Biochemist: The target is a LuxR family regulatory protein from Enterobacterales, possibly just one domain of it, and the binder is a 90-residue helical minibinder.

Target: MTVSNSVFSDDAFFVYGLCGLLSREFLNDFFIVFDLDCQYADEDLLPVPEDKEVVAFVSNDIAFYKAEKFGMPHVLDKKSSVQDILDFFLLKRDSGAYHTKRNLTQREKEILALMSVGATHQEMADKLGINYKTFYTHRRNLMLKLGCDNRICLQNLFLQR

Starting binder: SEIEEEKQALKYLVSFLKELIDEIEKFGFDDLKEEAEEIKELLEEADKLLKKVENNKNTEEVKSELEALSYKALKAAKAVVEKKREKKKK

A model of the two together, with the target as the first chain:
């Protein structure tokens, strides 16, 4: 079952749980919800109706930094309690907001953003104005903070589910 | 249980709506009087439905009733919160 044009997710359990909690009709009337654990093209996220509130849900740090890149105004933890979710949707309280496990430095965020658009390592180093050795150090620190031990892990989290 | 999520959601909404009613009556928001009466009617409906749910074995009819009432309660709560926010600016 889907909440046709207001909840964007391929996680059926998330969709079913959210719609049972907040009513399909209430979500359709007032909100656009993105599950950013799922993969989207940038243009799929840009056109948002002015009369609806945009809310992102994430379950991990990579999805959170994707939400930050897209400028999502509200980012909730998918594991939030029923009470935390109701508090946000009715009162705009922050108790269900997602909190990162590891904070990225500015350089690490820049590298992550460039990876998400498919830049090569040399292109990233050039754009950041750093040598390849320094780039590689930042990239390694980024991967450790995200819990990724290889490039395939990181690409899978960004470019697919 | 099949309807436990919907039942719990309605219980939270009931608690939220009761607090809103108390606040409206405590601070004398006369222009929210009609909204307060509508919410009181919804609370009575919710109490009856929650008691019905405790006596039933999770039929699809009861699930539909829970969803419909939750929608009405959510809309009523949102309308009151928005009006309170507008008055607080003044």
């Amino acid at each position: 079952m889907t909440v046709s044009n207001s909840v964007f997710s391929d996680d059926a359990f998330f969709v079913y749980g959210l719609c049972g909690l907040l009513s399909r009709e209430f979500l359709n009337d007032f909100f656009i919800v993105f599950d950013l654990d799922c993969q989207y093209a940038d243009e799929d996220l840009l056109p948002v109706p002015e009369d609806k509130e945009v809310v992102a849900f994430v379950s991990n740090d990579i999805a959170f930094y994707k939400a930050e890149k897209f400028g999502m105004p509200h980012v909730l933890d998918k594991k939030s309690s029923v009470q935390d979710i109701l508090d946000f949707f009715l009162l705009k309280r922050d108790s269900g907001a997602y909190h990162t496990k590891r904070n990225l430095t500015q350089r690490e965020k820049e590298i992550l953003a460039l990876m998400s658009v498919g830049a090569t390592h040399q292109e990233m180093a050039d754009k950041l104005g750093i040598n390849y050795k320094t780039f590689y150090t930042h990239r390694r620190n980024l991967m450790l903070k995200l819990g990724c031990d290889n490039r395939i892990c990181l690409q899978n989290l960004f470019l697919q589910r | 249980s099949e309807i436990e999520e919907e039942k719990q959601a309605l219980k939270y909404l009931v608690s939220f709506l009761k607090e809103l009613i108390d606040e409206i009556e405590k601070f004398g928001f006369d222009d929210l009087k009609e909204e307060a009466e509508e919410i009181k009617e919804l609370l009575e409906e919710a109490d009856k439905l929650l008691k019905k749910v405790e006596n039933n074995k999770n039929t699809e009819e009861v699930k539909s009733e829970l969803e419909a009432l939750s929608y009405k309660a959510l809309k009523a709560a949102k309308a009151v919160v928005e009006k309170k926010r507008e008055k607080k600016k003044k």

Where is the site?

Structural biologist: Mainly on two target stretches, L21 to F31 and V82 to R93, where leucines and phenylalanines lie among charged residues. The binder, our first template, faces them with helices 1 and 3. All structures and binding effects here are computed, not measured.

Biochemist: Suppose someone swaps in E67->Y. Is that a predicted upgrade for binding?

Structural biologist: No, a large downgrade. E67, on binder helix 3, forms a salt bridge with target R24. Tyrosine removes the charge, which may matter, but the mutant has no reliable pose to confirm that.

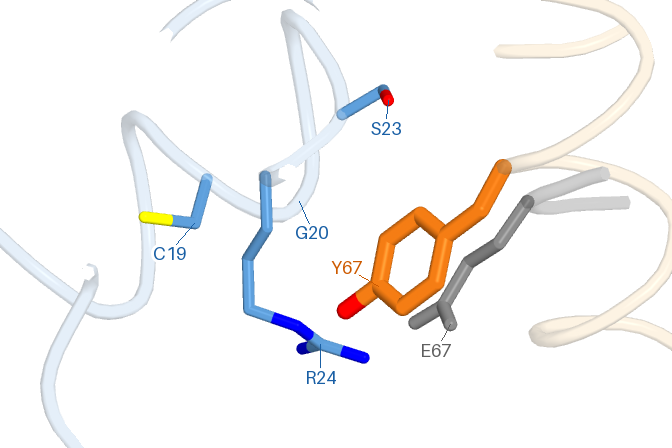
E67->Y on the template's pose near target S23 and R24, with the old side chain gray, the new one orange and target residues blue. Here and below, any dashes link polar atoms that lie close in one sampled model; the text goes by what most predictions agree on, which may be fewer bonds.

Biochemist: Is E67->L/Y71->F an upgrade or a downgrade?

Structural biologist: A steep predicted downgrade. Leucine cannot pair with target R24, and phenylalanine lacks the hydroxyl for binder Y71's hydrogen bond to target D29, though it keeps the ring that rests on target E25 and F26. With the placement uncertain, either edit could be responsible.

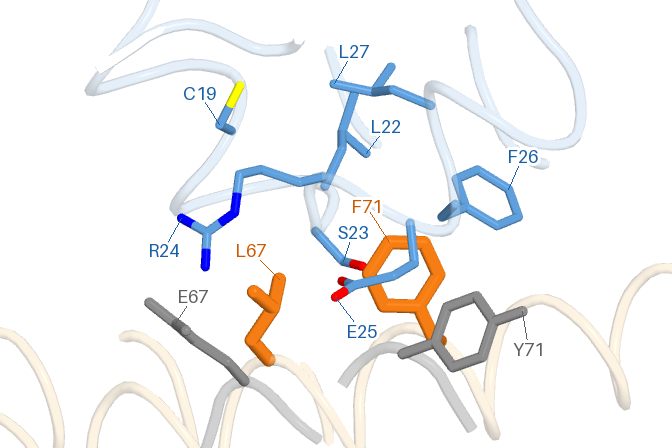
E67->L/Y71->F on the template's pose, beside target R24, E25 and F26.

Biochemist: Label E6->Q/R85->K as gain, loss or neutral.

Structural biologist: A large predicted loss. E6, on binder helix 1, has no lasting target contact, and R85, on helix 3, sits near the similarly charged target K92. Lysine keeps that charge. The mutant cannot be placed confidently, and the old contacts don't explain why.

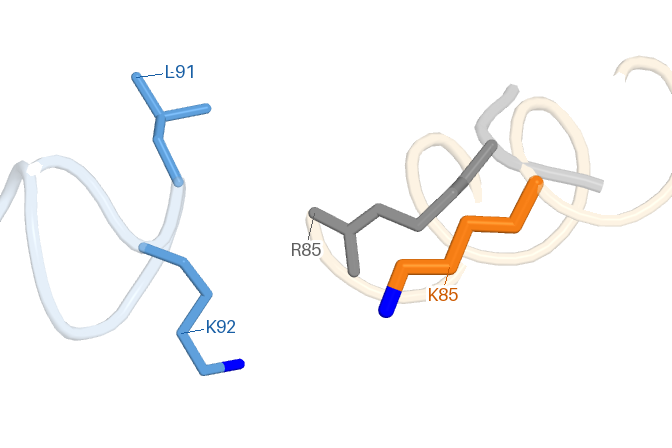
R85->K on the template's pose, near target L91 and K92.

Biochemist: Rate L13->I/F16->D: helps, hurts or neutral?

Structural biologist: It hurts predicted binding badly. On binder helix 1, L13 lies against target L86, and F16 against target L90 and L91. No dependable pose emerges. Burying a charged aspartate among leucines is plausibly costly, but its effect isn't separated from the isoleucine's.

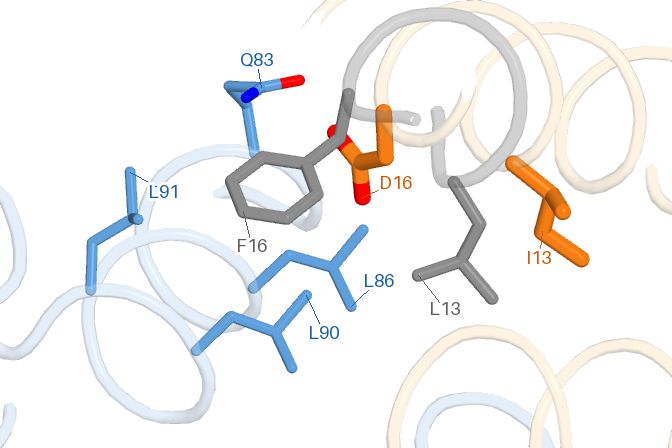
L13->I/F16->D on the template's pose, facing target L86, L90 and L91.

Biochemist: Could E6->W/A9->L give the binder a tighter hold?

Structural biologist: No, a looser one is predicted. Binder position 6 still finds no steady partner. A9 rests on target L21, whereas L9 only grazes target V82, Q83 and L86 in a shifted pose. Binder Y12 moves from target V82 to D87, binder L74 reaches target L21, and binder Y71 loses its packing against target E25 and F26. The added bulk may force that rearrangement.

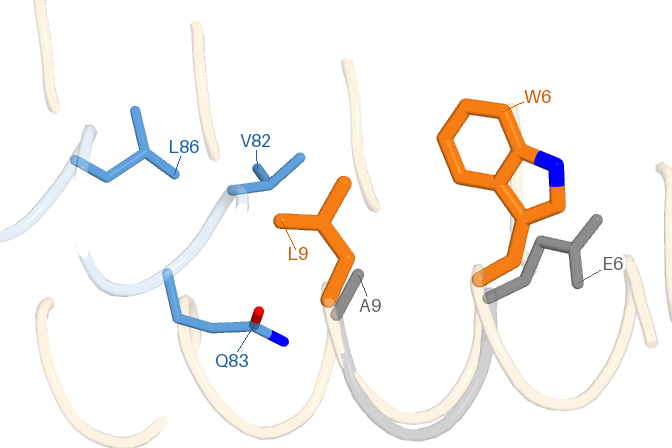
E6->W/A9->L near target V82, Q83 and L86, with the old binder laid onto the new pose.

Biochemist: Suppose we take E67->M/K78->R. Would that be an upgrade?

Structural biologist: No, a major downgrade in the prediction, with no trustworthy pose. Methionine gives up the salt bridge to target R24. Binder K78 leans on target F26 and F30, where arginine's broader tip might fit differently. Neither edit can be singled out.

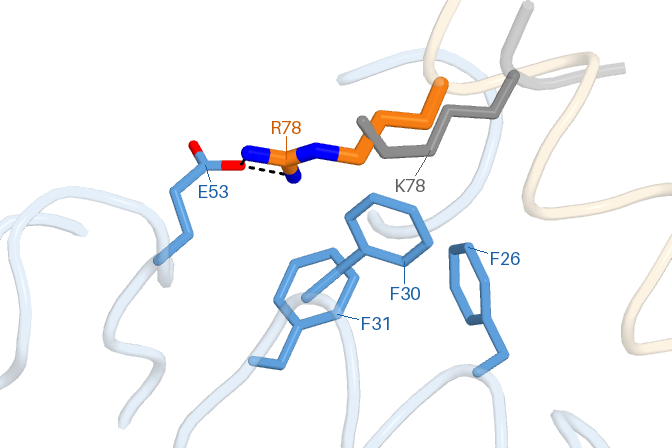
K78->R beside target F26, F30, F31 and E53.

Biochemist: For binding, is L69->I an upgrade or a downgrade?

Structural biologist: A predicted upgrade, and this mutant becomes the template. Neither side chain at this helix 3 position steadily touches the target, so direct contacts don't explain it. Isoleucine might subtly alter how the binder's helices sit together.

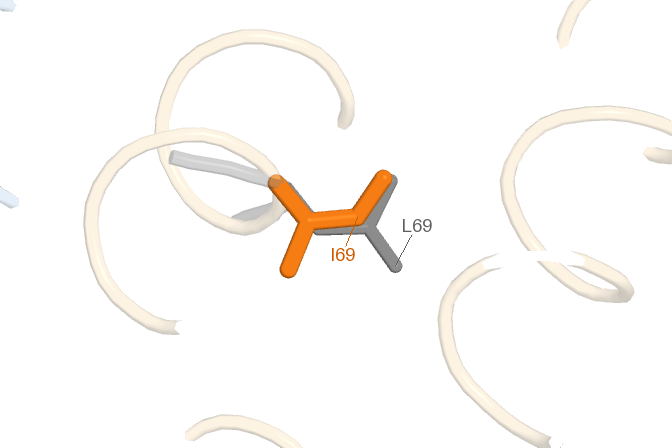
L69->I, with no target residue close enough to draw.

Biochemist: Is K78->G a gain, a loss or neutral?

Structural biologist: A heavy computed loss. In this template, K78 lies along target F26, F30 and F31 and forms a salt bridge with target E53, despite the positive target K92 nearby. The mutant has no convincing pose. Glycine removes the side chain and favors helices poorly, and both effects probably count.

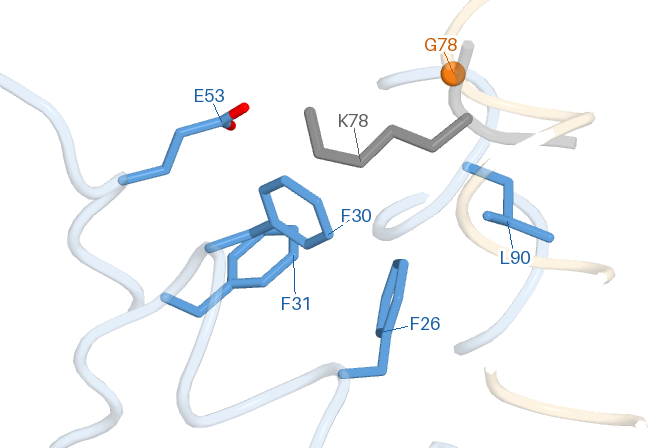
K78->G on the template's pose, by target F26, F30, F31 and E53.

Biochemist: Does L74->D/A77->T help, hurt or do neither?

Structural biologist: It is predicted to hurt severely. Binder L74 nestles among target L22, F26 and L90, and binder A77 also meets that L90. A charge and a branched polar side chain probably suit this greasy patch poorly, though the mutant's placement is too uncertain to show it.

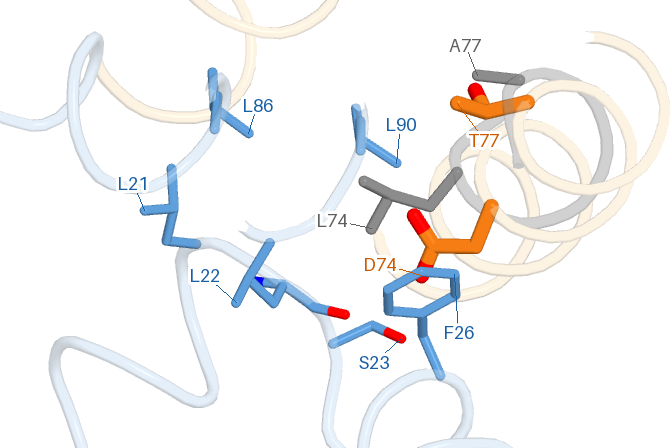
L74->D/A77->T on the template's pose, against target L22, F26 and L90.

Biochemist: Could D47->K tighten the hold?

Structural biologist: No, the modelled hold is far looser, with no reliable pose. D47, on binder helix 2, has no stable target contact, so the interface offers no explanation. Reversing its charge might disturb the binder itself.

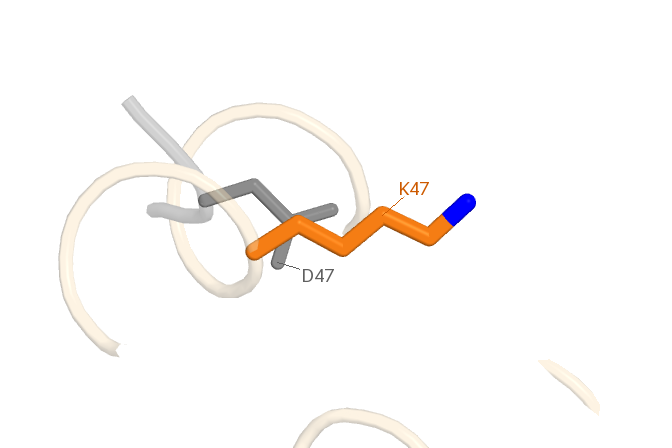
D47->K, with no target residue within drawing distance.

Biochemist: Suppose E67->Q/K75->W goes in. Is that an upgrade?

Structural biologist: No, a sharp predicted downgrade. Glutamine loses the charge that pairs with target R24, and bulky tryptophan replaces a binder lysine that only brushes target F26. Without a credible pose, I can't divide the blame.

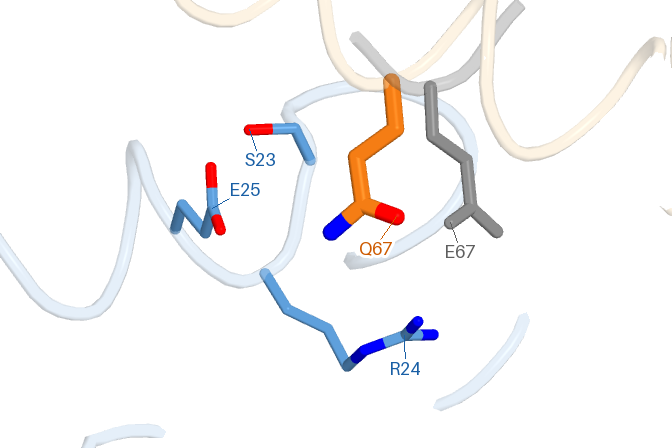
E67->Q on the template's pose, near target S23, R24 and E25.

Biochemist: Upgrade or downgrade for F16->I/L74->Q?

Structural biologist: An upgrade in predicted binding, and both edits join the template. Binder Q74 keeps leucine's contacts with target L22, F26 and L90 while adding hydrogen bonds to the backbone of target L21 and S23. Unlike aspartate, glutamine is neutral and can donate hydrogen bonds, which may be why it fits. Binder I16 retains only target L91, where F16 also covers L86 and L90. Elsewhere, binder Y12 gains packing on target D87, and binder E67 loses its salt bridge, so that bridge appears dispensable here. The credit belongs to the pair of edits.

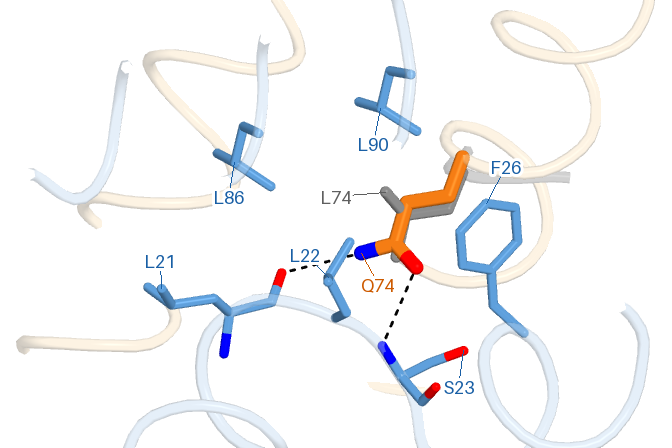
L74->Q among target L21, L22, S23, F26 and L90.

Biochemist: How would you label E67->F/R85->E: gain, loss or neutral?

Structural biologist: Neutral, as computed, so the template stays. Binder E67 now touches target S23 and hydrogen-bonds to the backbone of R24, while F67 merely skims S23. Binder R85 rests against target K92, but E85 finds no steady partner despite its complementary charge. Either these contacts matter little now or the edits offset each other.

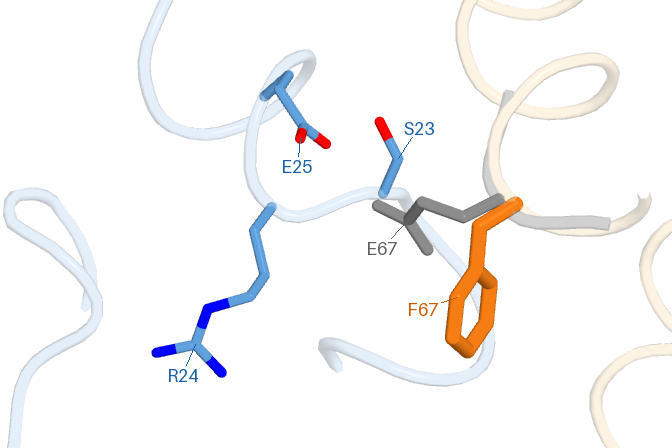
E67->F beside target S23, R24 and E25.

Biochemist: How do you rate K78->Y/V81->T?

Structural biologist: It helps predicted binding, and becomes the template. Binder Y78 keeps contact with target F26, F30 and F31, now ring against rings, and replaces the salt bridge to target E53 with a hydrogen bond. Binder V81 touches target L91, whereas T81 meets L90, L91 and K92 and hydrogen-bonds to the L90 backbone. Threonine is shaped like valine but offers a hydroxyl. Binder L20 also reaches target L91, binder Y71 meets target S23, and binder E82 pairs with target K92, while binder E6 leaves target G20. Either edit could drive the gain.

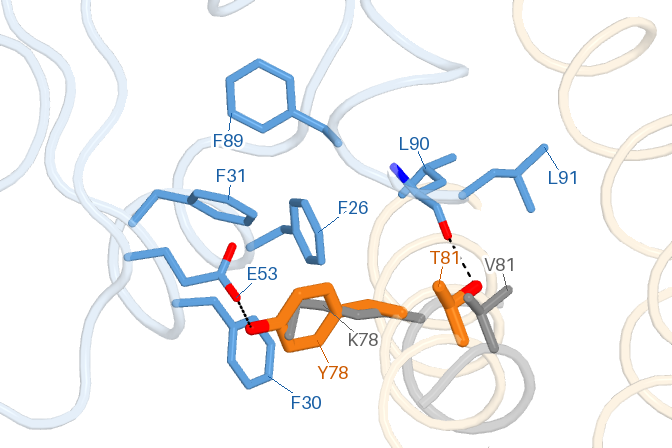
K78->Y/V81->T with target F26, F30, F31, E53, L90 and L91.

Biochemist: Could E5->M/Y78->K give a tighter hold?

Structural biologist: No, the expected hold stays similar, and the template is unchanged. On binder helix 1, M5 reaches target G17 and G20, where E5 has no lasting contact. Binder K78 still lies along the target phenylalanines and regains its salt bridge to E53, while the bridge from binder E82 to target K92 disappears. Lysine may serve about as well as tyrosine, unless methionine masks a loss.

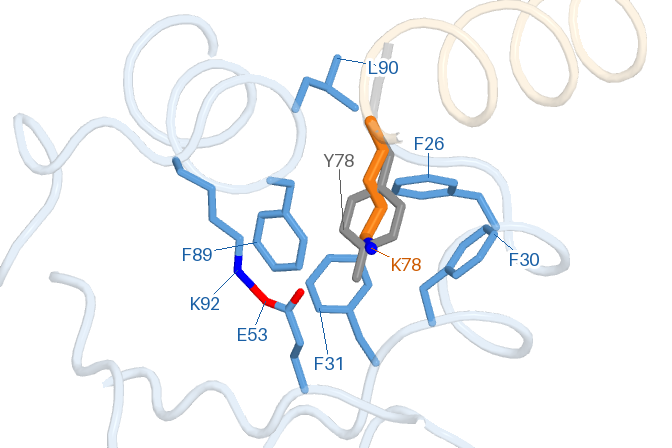
Y78->K near target F26, F30, F31, E53 and K92.

Biochemist: Which design comes out best overall?

Structural biologist: The one carrying F16->I/L69->I/L74->Q/K78->Y/V81->T. It is predicted to bind far better than the start, with a confidently modelled interface.

Its sequence: SEIEEEKQALKYLVSILKELIDEIEKFGFDDLKEEAEEIKELLEEADKLLKKVENNKNTEEVKSELEAISYKAQKAAYAVTEKKREKKKK

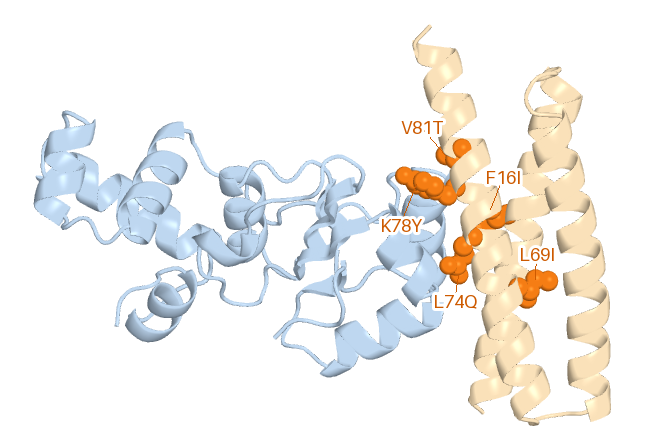
The whole final complex, with the target pale blue, the binder pale orange and side chains that differ from the start as orange spheres.

Biochemist: So what does this target want from a binder?

Structural biologist: The predictions favor side chains that cover its hydrophobic surface while hydrogen-bonding at the edges. On binder helix 3, that means tyrosine at 71 for target F26 and D29, glutamine at 74 for the patch around target L22 and its backbone, and threonine at 81 for target L90. Position 78 suits tyrosine or perhaps lysine, long enough to span the target phenylalanines and reach E53. Binder K75 rests on target F30, and binder E82 pairs with target K92.

On helix 1, the favored design sets Y12 against target Q83, L86 and D87, hydrophobic I16 and L20 against target L91, and acidic E19 opposite target R93.

The predictions argue against glycine at binder position 78 and lysine at 47. From paired edits only, they also caution against aspartate at 16 or 74 and added bulk at 6 and 9. Every mutant replacing binder E67 fares badly while the template has its salt bridge to target R24, though the position looks more tolerant afterwards. Positions 47 and 69 show that residues without steady target contacts can still move predicted binding either way.